# Designing a minibinder against a DUF427 protein

The target is a DUF427 domain-containing protein from Stappiaceae. Its binding site combines an exposed loop with neighbouring strands and offers aromatic, charged and backbone groups to an 80-residue minibinder.

Target sequence: MTATALQAFNDAIRNPGNPDHLMVIKDVPRRIRIYHGATLIADSTSALRVLEIGKSFYDPVFYLPEADLKTGLVPVDRSTHCPIKGDASYVAVDGTEIGWVYRTPIPMADRLTAHYAFWPAKVRVVEGE

Starting binder: SLSLKEIIKLVKNIKRLPIPSKVQFKLLNEVIDSLSSKDKKEVKKELKKYLKEFKEEAGGDPAAQKPIKQLEDVIKKIKV

In silico complex, binder last:
Amino acid sequence: MTATALQAFNDAIRNPGNPDHLMVIKDVPRRIRIYHGATLIADSTSALRVLEIGKSFYDPVFYLPEADLKTGLVPVDRSTHCPIKGDASYVAVDGTEIGWVYRTPIPMADRLTAHYAFWPAKVRVVEGE
Amino acid sequence: SLSLKEIIKLVKNIKRLPIPSKVQFKLLNEVIDSLSSKDKKEVKKELKKYLKEFKEEAGGDPAAQKPIKQLEDVIKKIKV
């Protein structure tokens, strides 16, 4: 990460237990569509993008609000904890886990409430009109 | 040629470069492949320590799973 890229993290949300672990949540100014096979999962003009860094770079992730889902998603009996975001719940379509959601993120990550992200191997992401 | 200290610094900093992750790992593999067996052993040890620290930081965060897998694959390919 260059000095210019580090300036983009000025409004960063920092892990209080590790201040070198941080993320930035940005509005995405483009339409984002998510497909699983031929099925449109989500279609949003209100997507967020999370850029996160700590010991390494985390994958940049699009988060789409629940209101923009176009297909019903089934909860999976699985949860994981992230120190900077909170507990993730997992969701499936047609018996395949395709993504996760933060329903009760920690207060610092409250913008991610009821926002869904998807495994890159399970979906196709289309940016723009 | 790069010293061992410089190579360890490169390994720790390559993920901070604004280049695609695939290119980052290609460059890292090329540097590691050029090392003596002794230096490969030291780099492998440092990468295992770095991976452990990253896993402890990330917990179960799904956003870390691909980067973790990529680092694991790099470590596995180092033949000492």

All structures and binding effects here are predicted by computation, not measured in a laboratory. Every mutation is in the binder, and each mutant is made from and compared with the running best, initially the starting binder.

## Glutamate 57 to aspartate, alanine 63 to tyrosine

In helix 3, Glu57 hydrogen-bonds to the target's Asn18, Tyr58 and Lys55 backbone. In helix 4, Ala63 touches target Tyr58 and shares a backbone hydrogen bond with target Asp59. Predicted binding is reduced, and no reliable binding mode emerges. Aspartate may fall short of its partners, or tyrosine may crowd the interface.

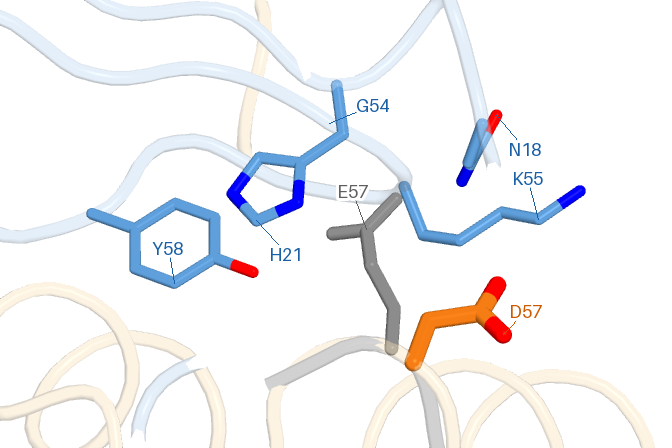
Aspartate 57 overlaid on the earlier pose near target Asn18, Lys55 and Tyr58, with the old side chain gray, the new one orange and target residues blue. Only one of the repeated predictions is pictured each time, with dashes for its possible hydrogen bonds; the description keeps to bonds found in a majority of the models.

## Valine 11 to leucine, phenylalanine 54 to leucine

Val11 in helix 1 has no lasting target contact, while Phe54 in helix 3 rests against target Lys55, Ser56 and Tyr58. Together the mutations improve predicted binding, and this mutant becomes the running best.

Leu11 stays off the interface, and Leu54 retains the first two contacts. Binder Arg16 gains a hydrogen bond to the target's Phe57 backbone, and both it and binder Lys66 form salt bridges with target Asp59. Repacking may let the helices settle differently, though neither mutation can be credited alone.

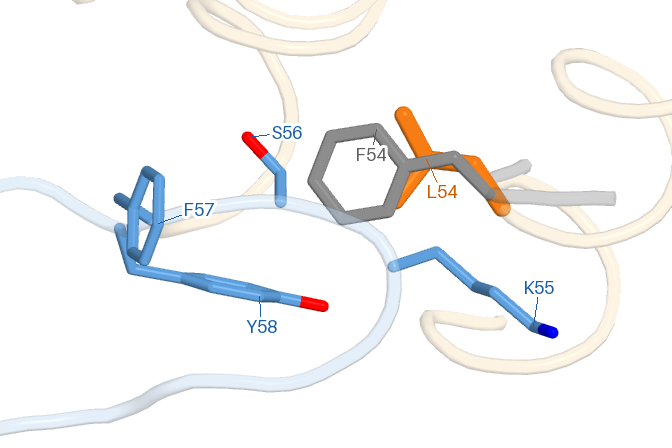
Phenylalanine 54 to leucine, beside target Lys55, Ser56, Phe57 and Tyr58.

## Leucine 10 to tyrosine, aspartate 61 to phenylalanine

Leu10 in helix 1 makes no steady target contact. Asp61, in the loop before helix 4, touches target Cys82 and pairs with target Lys85, close to the like-charged target Glu52. Predicted binding is greatly reduced, with no dependable pose. A large ring may suit this charged pocket poorly, or Tyr10 may disturb the binder's fold.

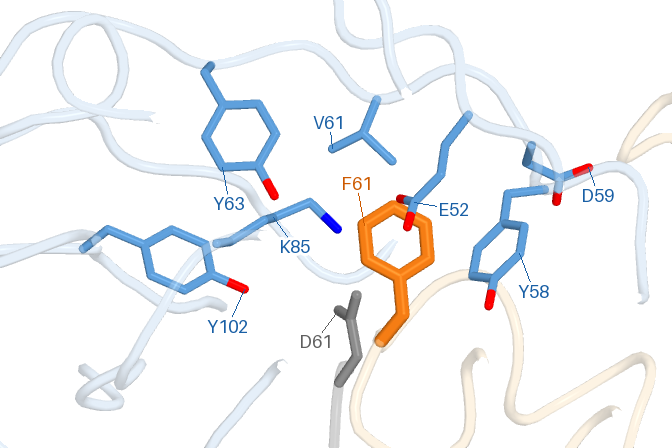
Phenylalanine 61 overlaid on the earlier pose near target Glu52, Tyr58 and Lys85.

## Lysine 15 to leucine

In the running best, Lys15 of helix 1 has no persistent target contact. Leucine brings a large improvement in predicted binding and is carried forward.

The backbone of Leu15 hydrogen-bonds to target Ser56 and the target's Phe57 backbone. Binder Arg16 leaves its earlier partners to lie against target Ile53 and bond to the backbones of target Asp20 and Gly54. Since the new bonds at position 15 use the main chain, leucine probably helps indirectly, by seating this end of the helix against the target loop.

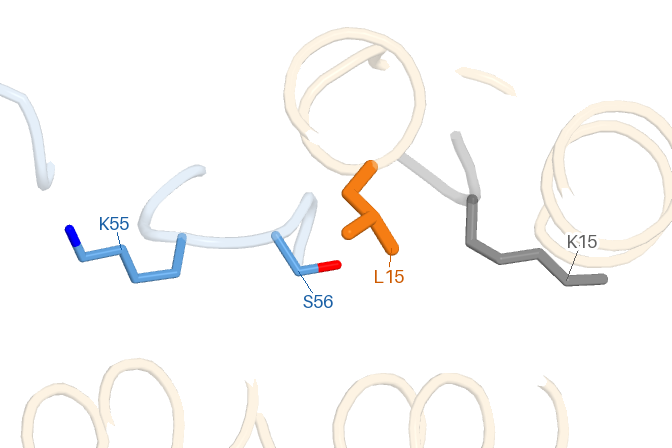
Lysine 15 to leucine near target Lys55 and Ser56, with the old binder overlaid on the new pose.

## Aspartate 61 to serine, proline 67 to valine

Asp61 holds the salt bridge to target Lys85, and Pro67 in helix 4 leans on target Tyr58. Predicted binding is essentially unchanged, so the running best stands. Ser61 still touches target Cys82, and Val67 meets target Ser56 and Tyr58. The lost salt bridge may be offset by relief of repulsion from target Glu52.

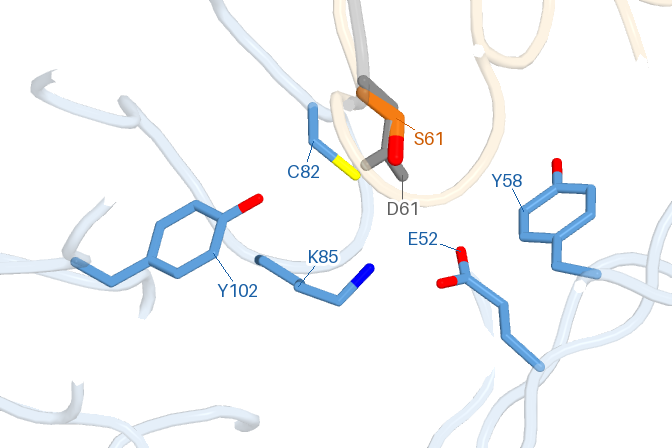
Aspartate 61 to serine, among target Glu52, Cys82 and Lys85.

## Proline 67 to valine

Here Pro67, the neighbour of target Tyr58, changes alone. Predicted binding again stays about level. Valine keeps that contact, suggesting that either small nonpolar residue serves. The comparison also implies that Ser61 in the previous mutant is roughly neutral.

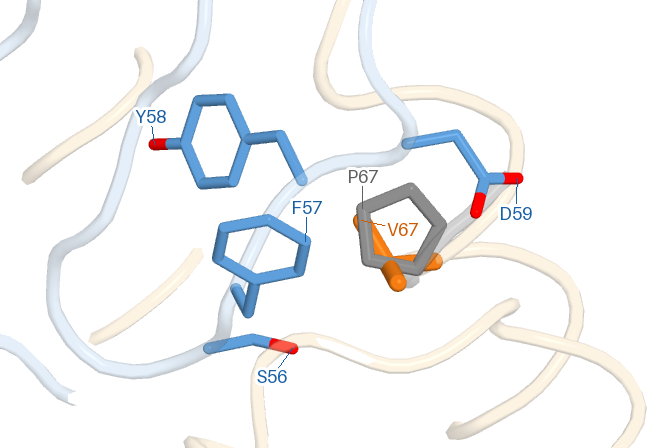
Proline 67 to valine, beside target Ser56 and Tyr58.

## Glutamine 65 to glutamate, lysine 69 to glutamate

Both sit in helix 4, where Gln65 lies against target Trp119 and Lys69 has no regular partner. The pair leaves predicted binding about the same. Glu65 still meets the tryptophan and Glu69 remains free, so charge seems to matter little here.

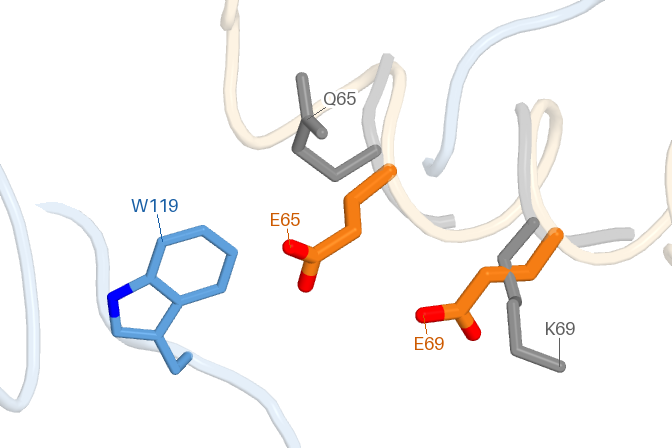
Glutamine 65 and lysine 69 to glutamate, shown with target Trp119.

## Leucine 15 to glutamate, proline 62 to leucine

Leu15 makes backbone bonds to the target loop, and Pro62, at the start of helix 4, nestles among target Tyr90, Trp100 and Trp119. Predicted binding is sharply reduced, and the binder cannot be placed reliably. Charge at 15 could unseat helix 1, while leucine could fit the aromatic pocket less well than proline's compact ring.

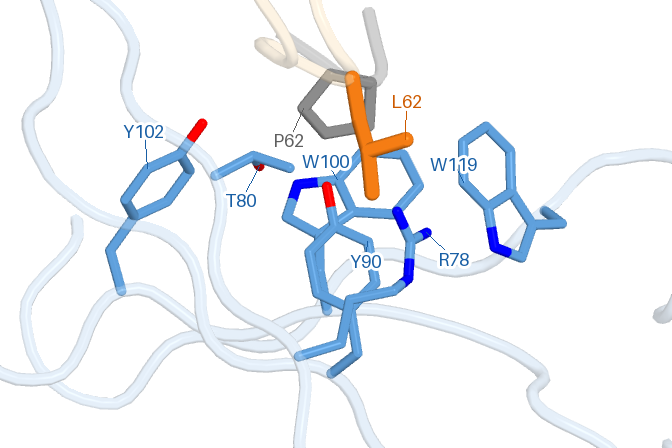
Leucine 62 overlaid on the earlier pose among target Tyr90, Trp100 and Trp119.

## Glutamine 24 to asparagine, glycine 60 to lysine

Gln24 in helix 2 only grazes target Ser56 and Phe57. The backbone of loop residue Gly60 hydrogen-bonds to target Thr80. This mutant shows greatly reduced predicted binding and no trustworthy pose. Lysine is the likelier cause, because glycine permits close approaches and backbone angles that other residues resist.

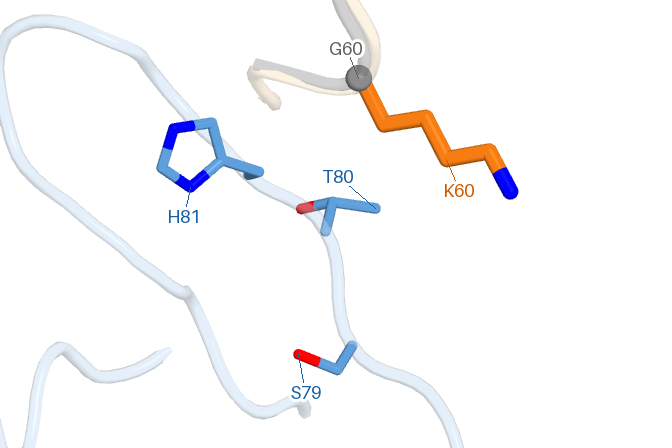
Lysine 60 overlaid on the earlier pose beside target Ser79, Thr80 and His81.

## Glutamine 24 to arginine

Gln24, at the fringe of target Ser56 and Phe57, now changes alone. Predicted binding is effectively unchanged. Arg24 rests against the phenylalanine, but a contact at the rim apparently adds little.

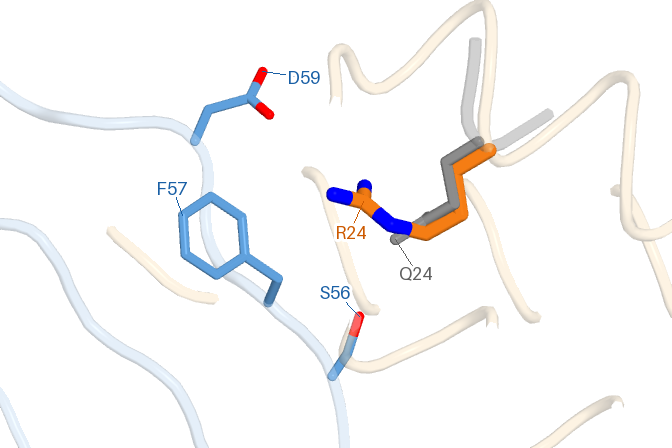
Glutamine 24 to arginine, near target Ser56, Phe57 and Asp59.

## Tyrosine 50 to tryptophan, alanine 64 to arginine

Tyr50 in helix 3 lies along target Lys55 and bonds to its backbone, while Ala64 in helix 4 touches target Tyr58. The result is reduced predicted binding. Both positions keep their contacts, and Arg64 adds a hydrogen bond to target Ser56. However, binder Leu15 loses its bond to that serine, so the added bulk may displace helix 1.

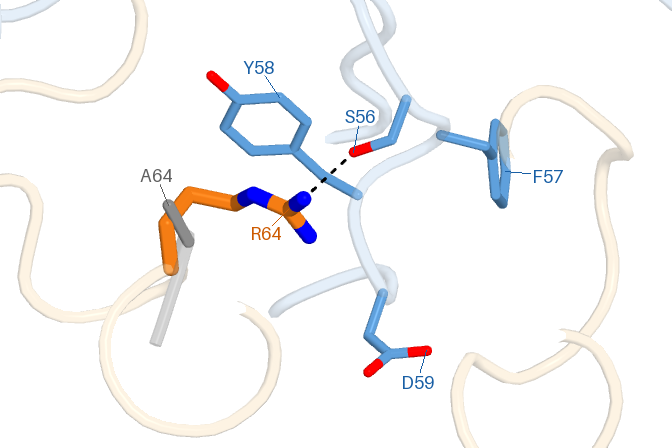
Alanine 64 to arginine, beside target Ser56 and Tyr58.

## Leucine 15 to methionine, aspartate 61 to leucine

Leu15 bonds through its backbone to target Ser56 and Phe57, and Asp61 sits between target Glu52 and Lys85. Predicted binding is much reduced. Met15 preserves both bonds, whereas Leu61 keeps only the contact with target Cys82. Serine tolerates losing the salt bridge, so hydrophobic bulk beside charged groups is a more plausible cause, though methionine may contribute.

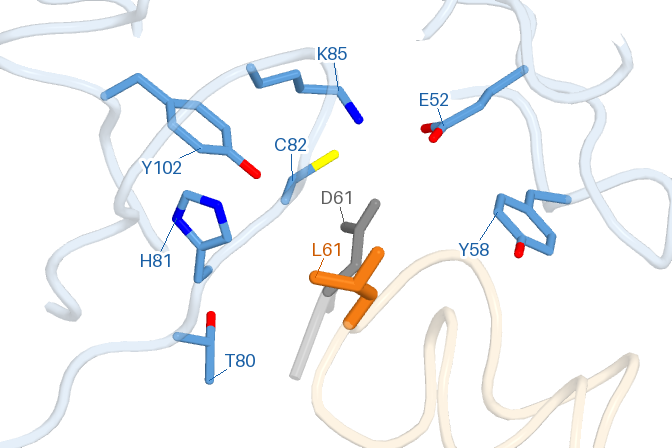
Aspartate 61 to leucine, among target Glu52, Cys82 and Lys85.

## Leucine 17 to tyrosine, proline 62 to valine

Leu17, in the loop after helix 1, brushes target Phe57, and Pro62 occupies the aromatic pocket. Predicted binding is heavily reduced, leaving the pose uncertain. This second replacement of Pro62 fits a need for its ring, but both come with another mutation.

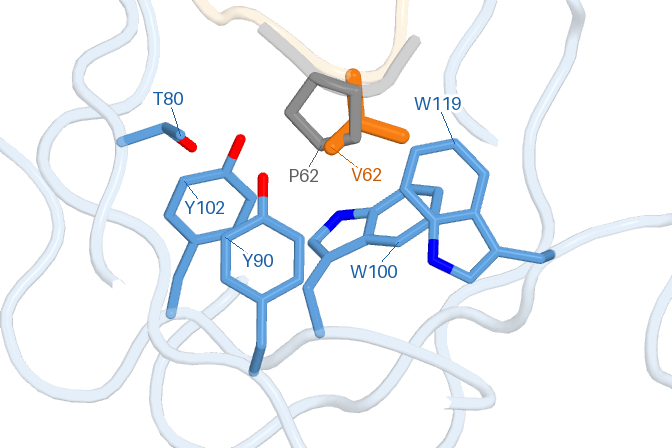
Valine 62 overlaid on the earlier pose among target Tyr90, Trp100 and Trp119.

## Glutamine 65 to glutamate

Gln65, which contacts target Trp119, is replaced on its own. There is no appreciable change in predicted binding. Glutamate has nearly the same shape and keeps the contact, which probably explains the tolerance.

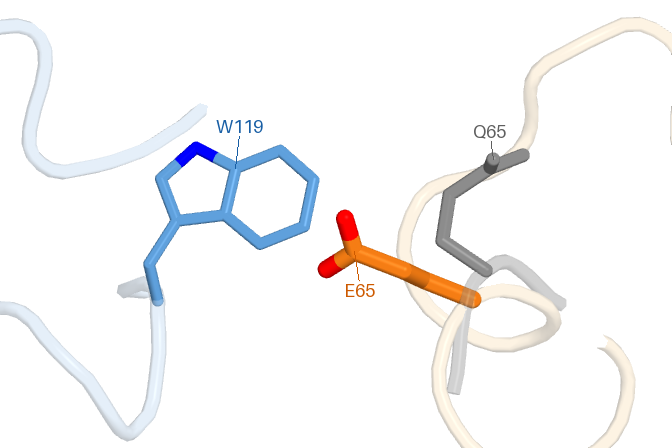
Glutamine 65 to glutamate, against target Trp119.

## Arginine 16 to glycine, leucine 54 to valine

Arg16 in helix 1 bonds to the backbones of target Asp20 and Gly54 and touches target Ile53. Leu54 now covers target Lys55, Ser56 and Tyr58. Shortening both greatly reduces predicted binding. Gly16 only skims the target, Val54 reaches just target Lys55, and binder Leu15 loses its bond to target Ser56. The binder's grip on this loop probably loosens at both positions.

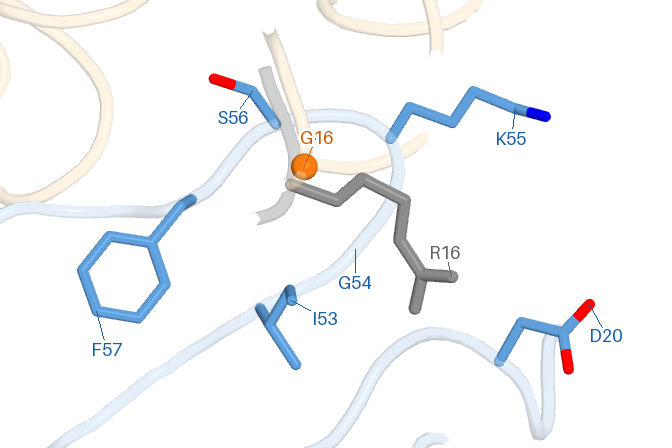
Arginine 16 to glycine, near target Asp20, Ile53 and Gly54.

## Glycine 59 to phenylalanine, glycine 60 to histidine

In the loop between helices 3 and 4, Gly59 lightly touches target His81 and Gly60 bonds to target Thr80. Predicted binding is strongly reduced. The pose shifts, the hydrogen bond disappears, and both new rings make only glancing contacts. This turn seems to have little room for large side chains.

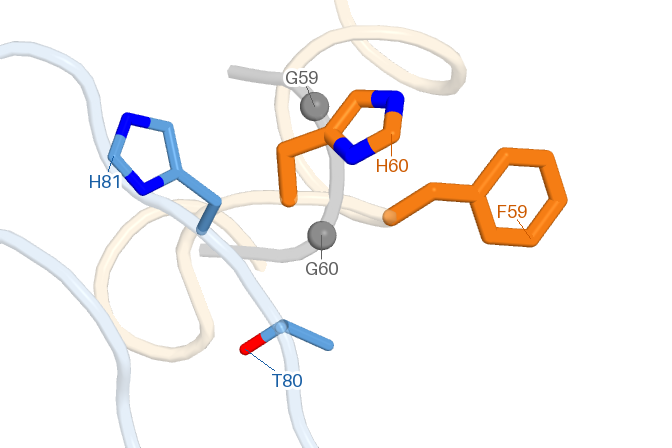
Glycine 59 to phenylalanine and glycine 60 to histidine, beside target Thr80 and His81.

## Glutamine 24 to arginine, glutamine 65 to arginine

Gln24 borders target Ser56 and Phe57, and Gln65 meets target Trp119. Predicted binding holds roughly steady. The arginines lie against the phenylalanine and tryptophan, respectively. Position 65 thus accepts either charge, probably because its contact uses the side chain's carbon stem.

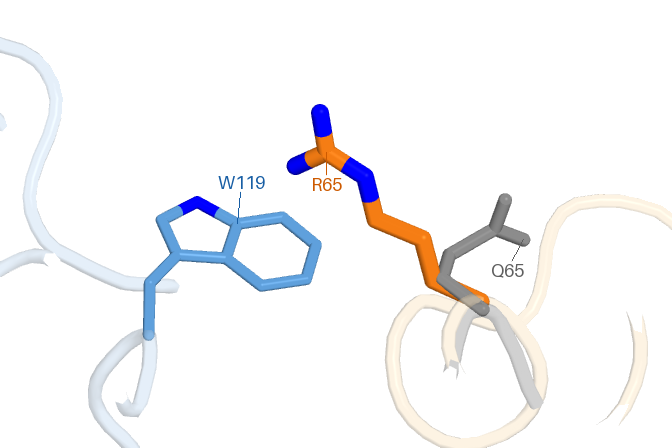
Glutamine 65 to arginine, against target Trp119.

## Leucine 2 to isoleucine, alanine 63 to aspartate

Leu2, near the binder's N terminus, has no steady target contact, while Ala63 shares a backbone bond with target Asp59. Predicted binding is reduced. Ile2 remains uninvolved. Asp63 gives up the backbone bond but gains a salt bridge with target Lys85, a hydrogen bond to target Tyr63, and packing with target Tyr58 and Val61. Partly burying a negative charge near target Glu52 may cost more than these contacts repay.

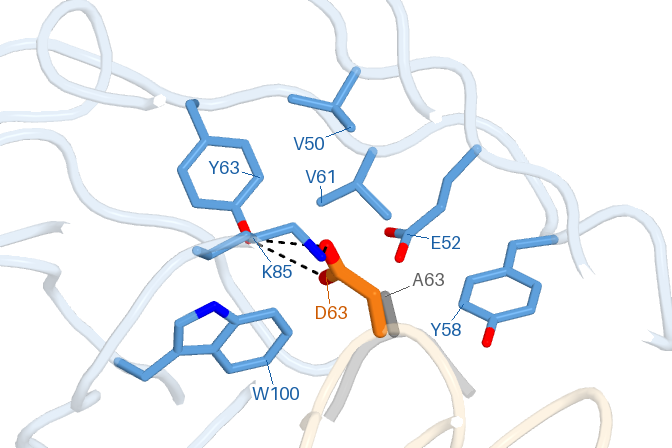
Alanine 63 to aspartate, among target Glu52, Tyr58, Val61, Tyr63 and Lys85.

## Aspartate 61 to proline, proline 67 to arginine

Asp61 pairs with target Lys85, and Pro67 touches target Tyr58. A large reduction in predicted binding follows. Pro61 instead meets target Ala88, Trp100 and Tyr102, while Arg67 bonds to target Ser56, Phe57 and Asp59. Binder Ala63 loses its backbone bond, so proline may distort the turn, although arginine's share is unknown.

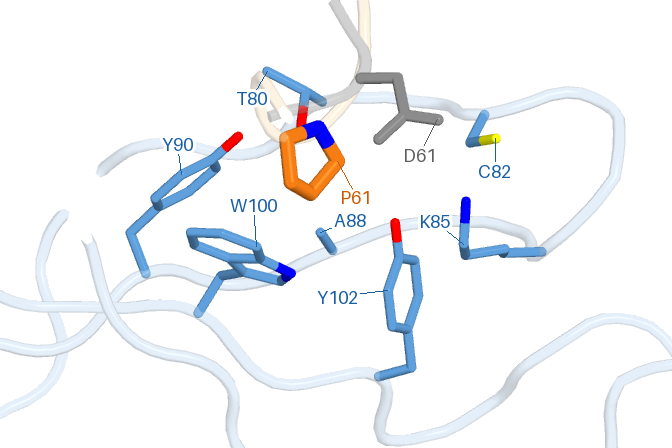
Aspartate 61 to proline, near target Lys85, Ala88, Trp100 and Tyr102.

## The best design

The best design carries valine 11 to leucine, lysine 15 to leucine and phenylalanine 54 to leucine. Its predicted binding is greatly improved over the start, and its interface is modelled with confidence.

Final sequence: SLSLKEIIKLLKNILRLPIPSKVQFKLLNEVIDSLSSKDKKEVKKELKKYLKELKEEAGGDPAAQKPIKQLEDVIKKIKV

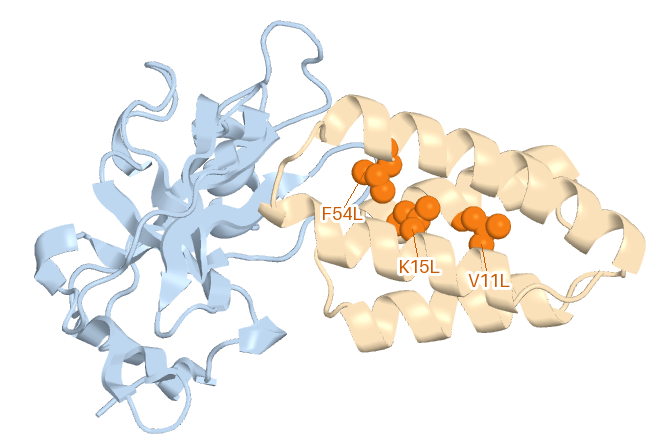
The final complex, with the target pale blue, the binder pale orange and the side chains that differ from the start as orange spheres.

## What this target wants

The predictions favor a binder that holds the target's Ile53 to Asp59 stretch with several helices. Leucine at binder position 15 is the only improvement traced to a single mutation, and the neighbouring Arg16 supplies the reach for bonds to the target backbone. Binder Tyr50, Glu53, Leu54 and Glu57 surround target Lys55 with packing and polar contacts.

At the binder's turn into helix 4, they favor glycines at 59 and 60, a small polar residue at 61, proline at 62 for the aromatic pocket, and alanines at 63 and 64. These preferences come from paired mutations and remain inferences. Positions 24 and 65 tolerate the long polar side chains tried, and 67 accepts proline or valine.

The changes to avoid are bulk in that turn, hydrophobic residues at 61, negative charge at 63, and shorter side chains at 16, 54 and 57. Extra contacts do not by themselves improve predicted binding.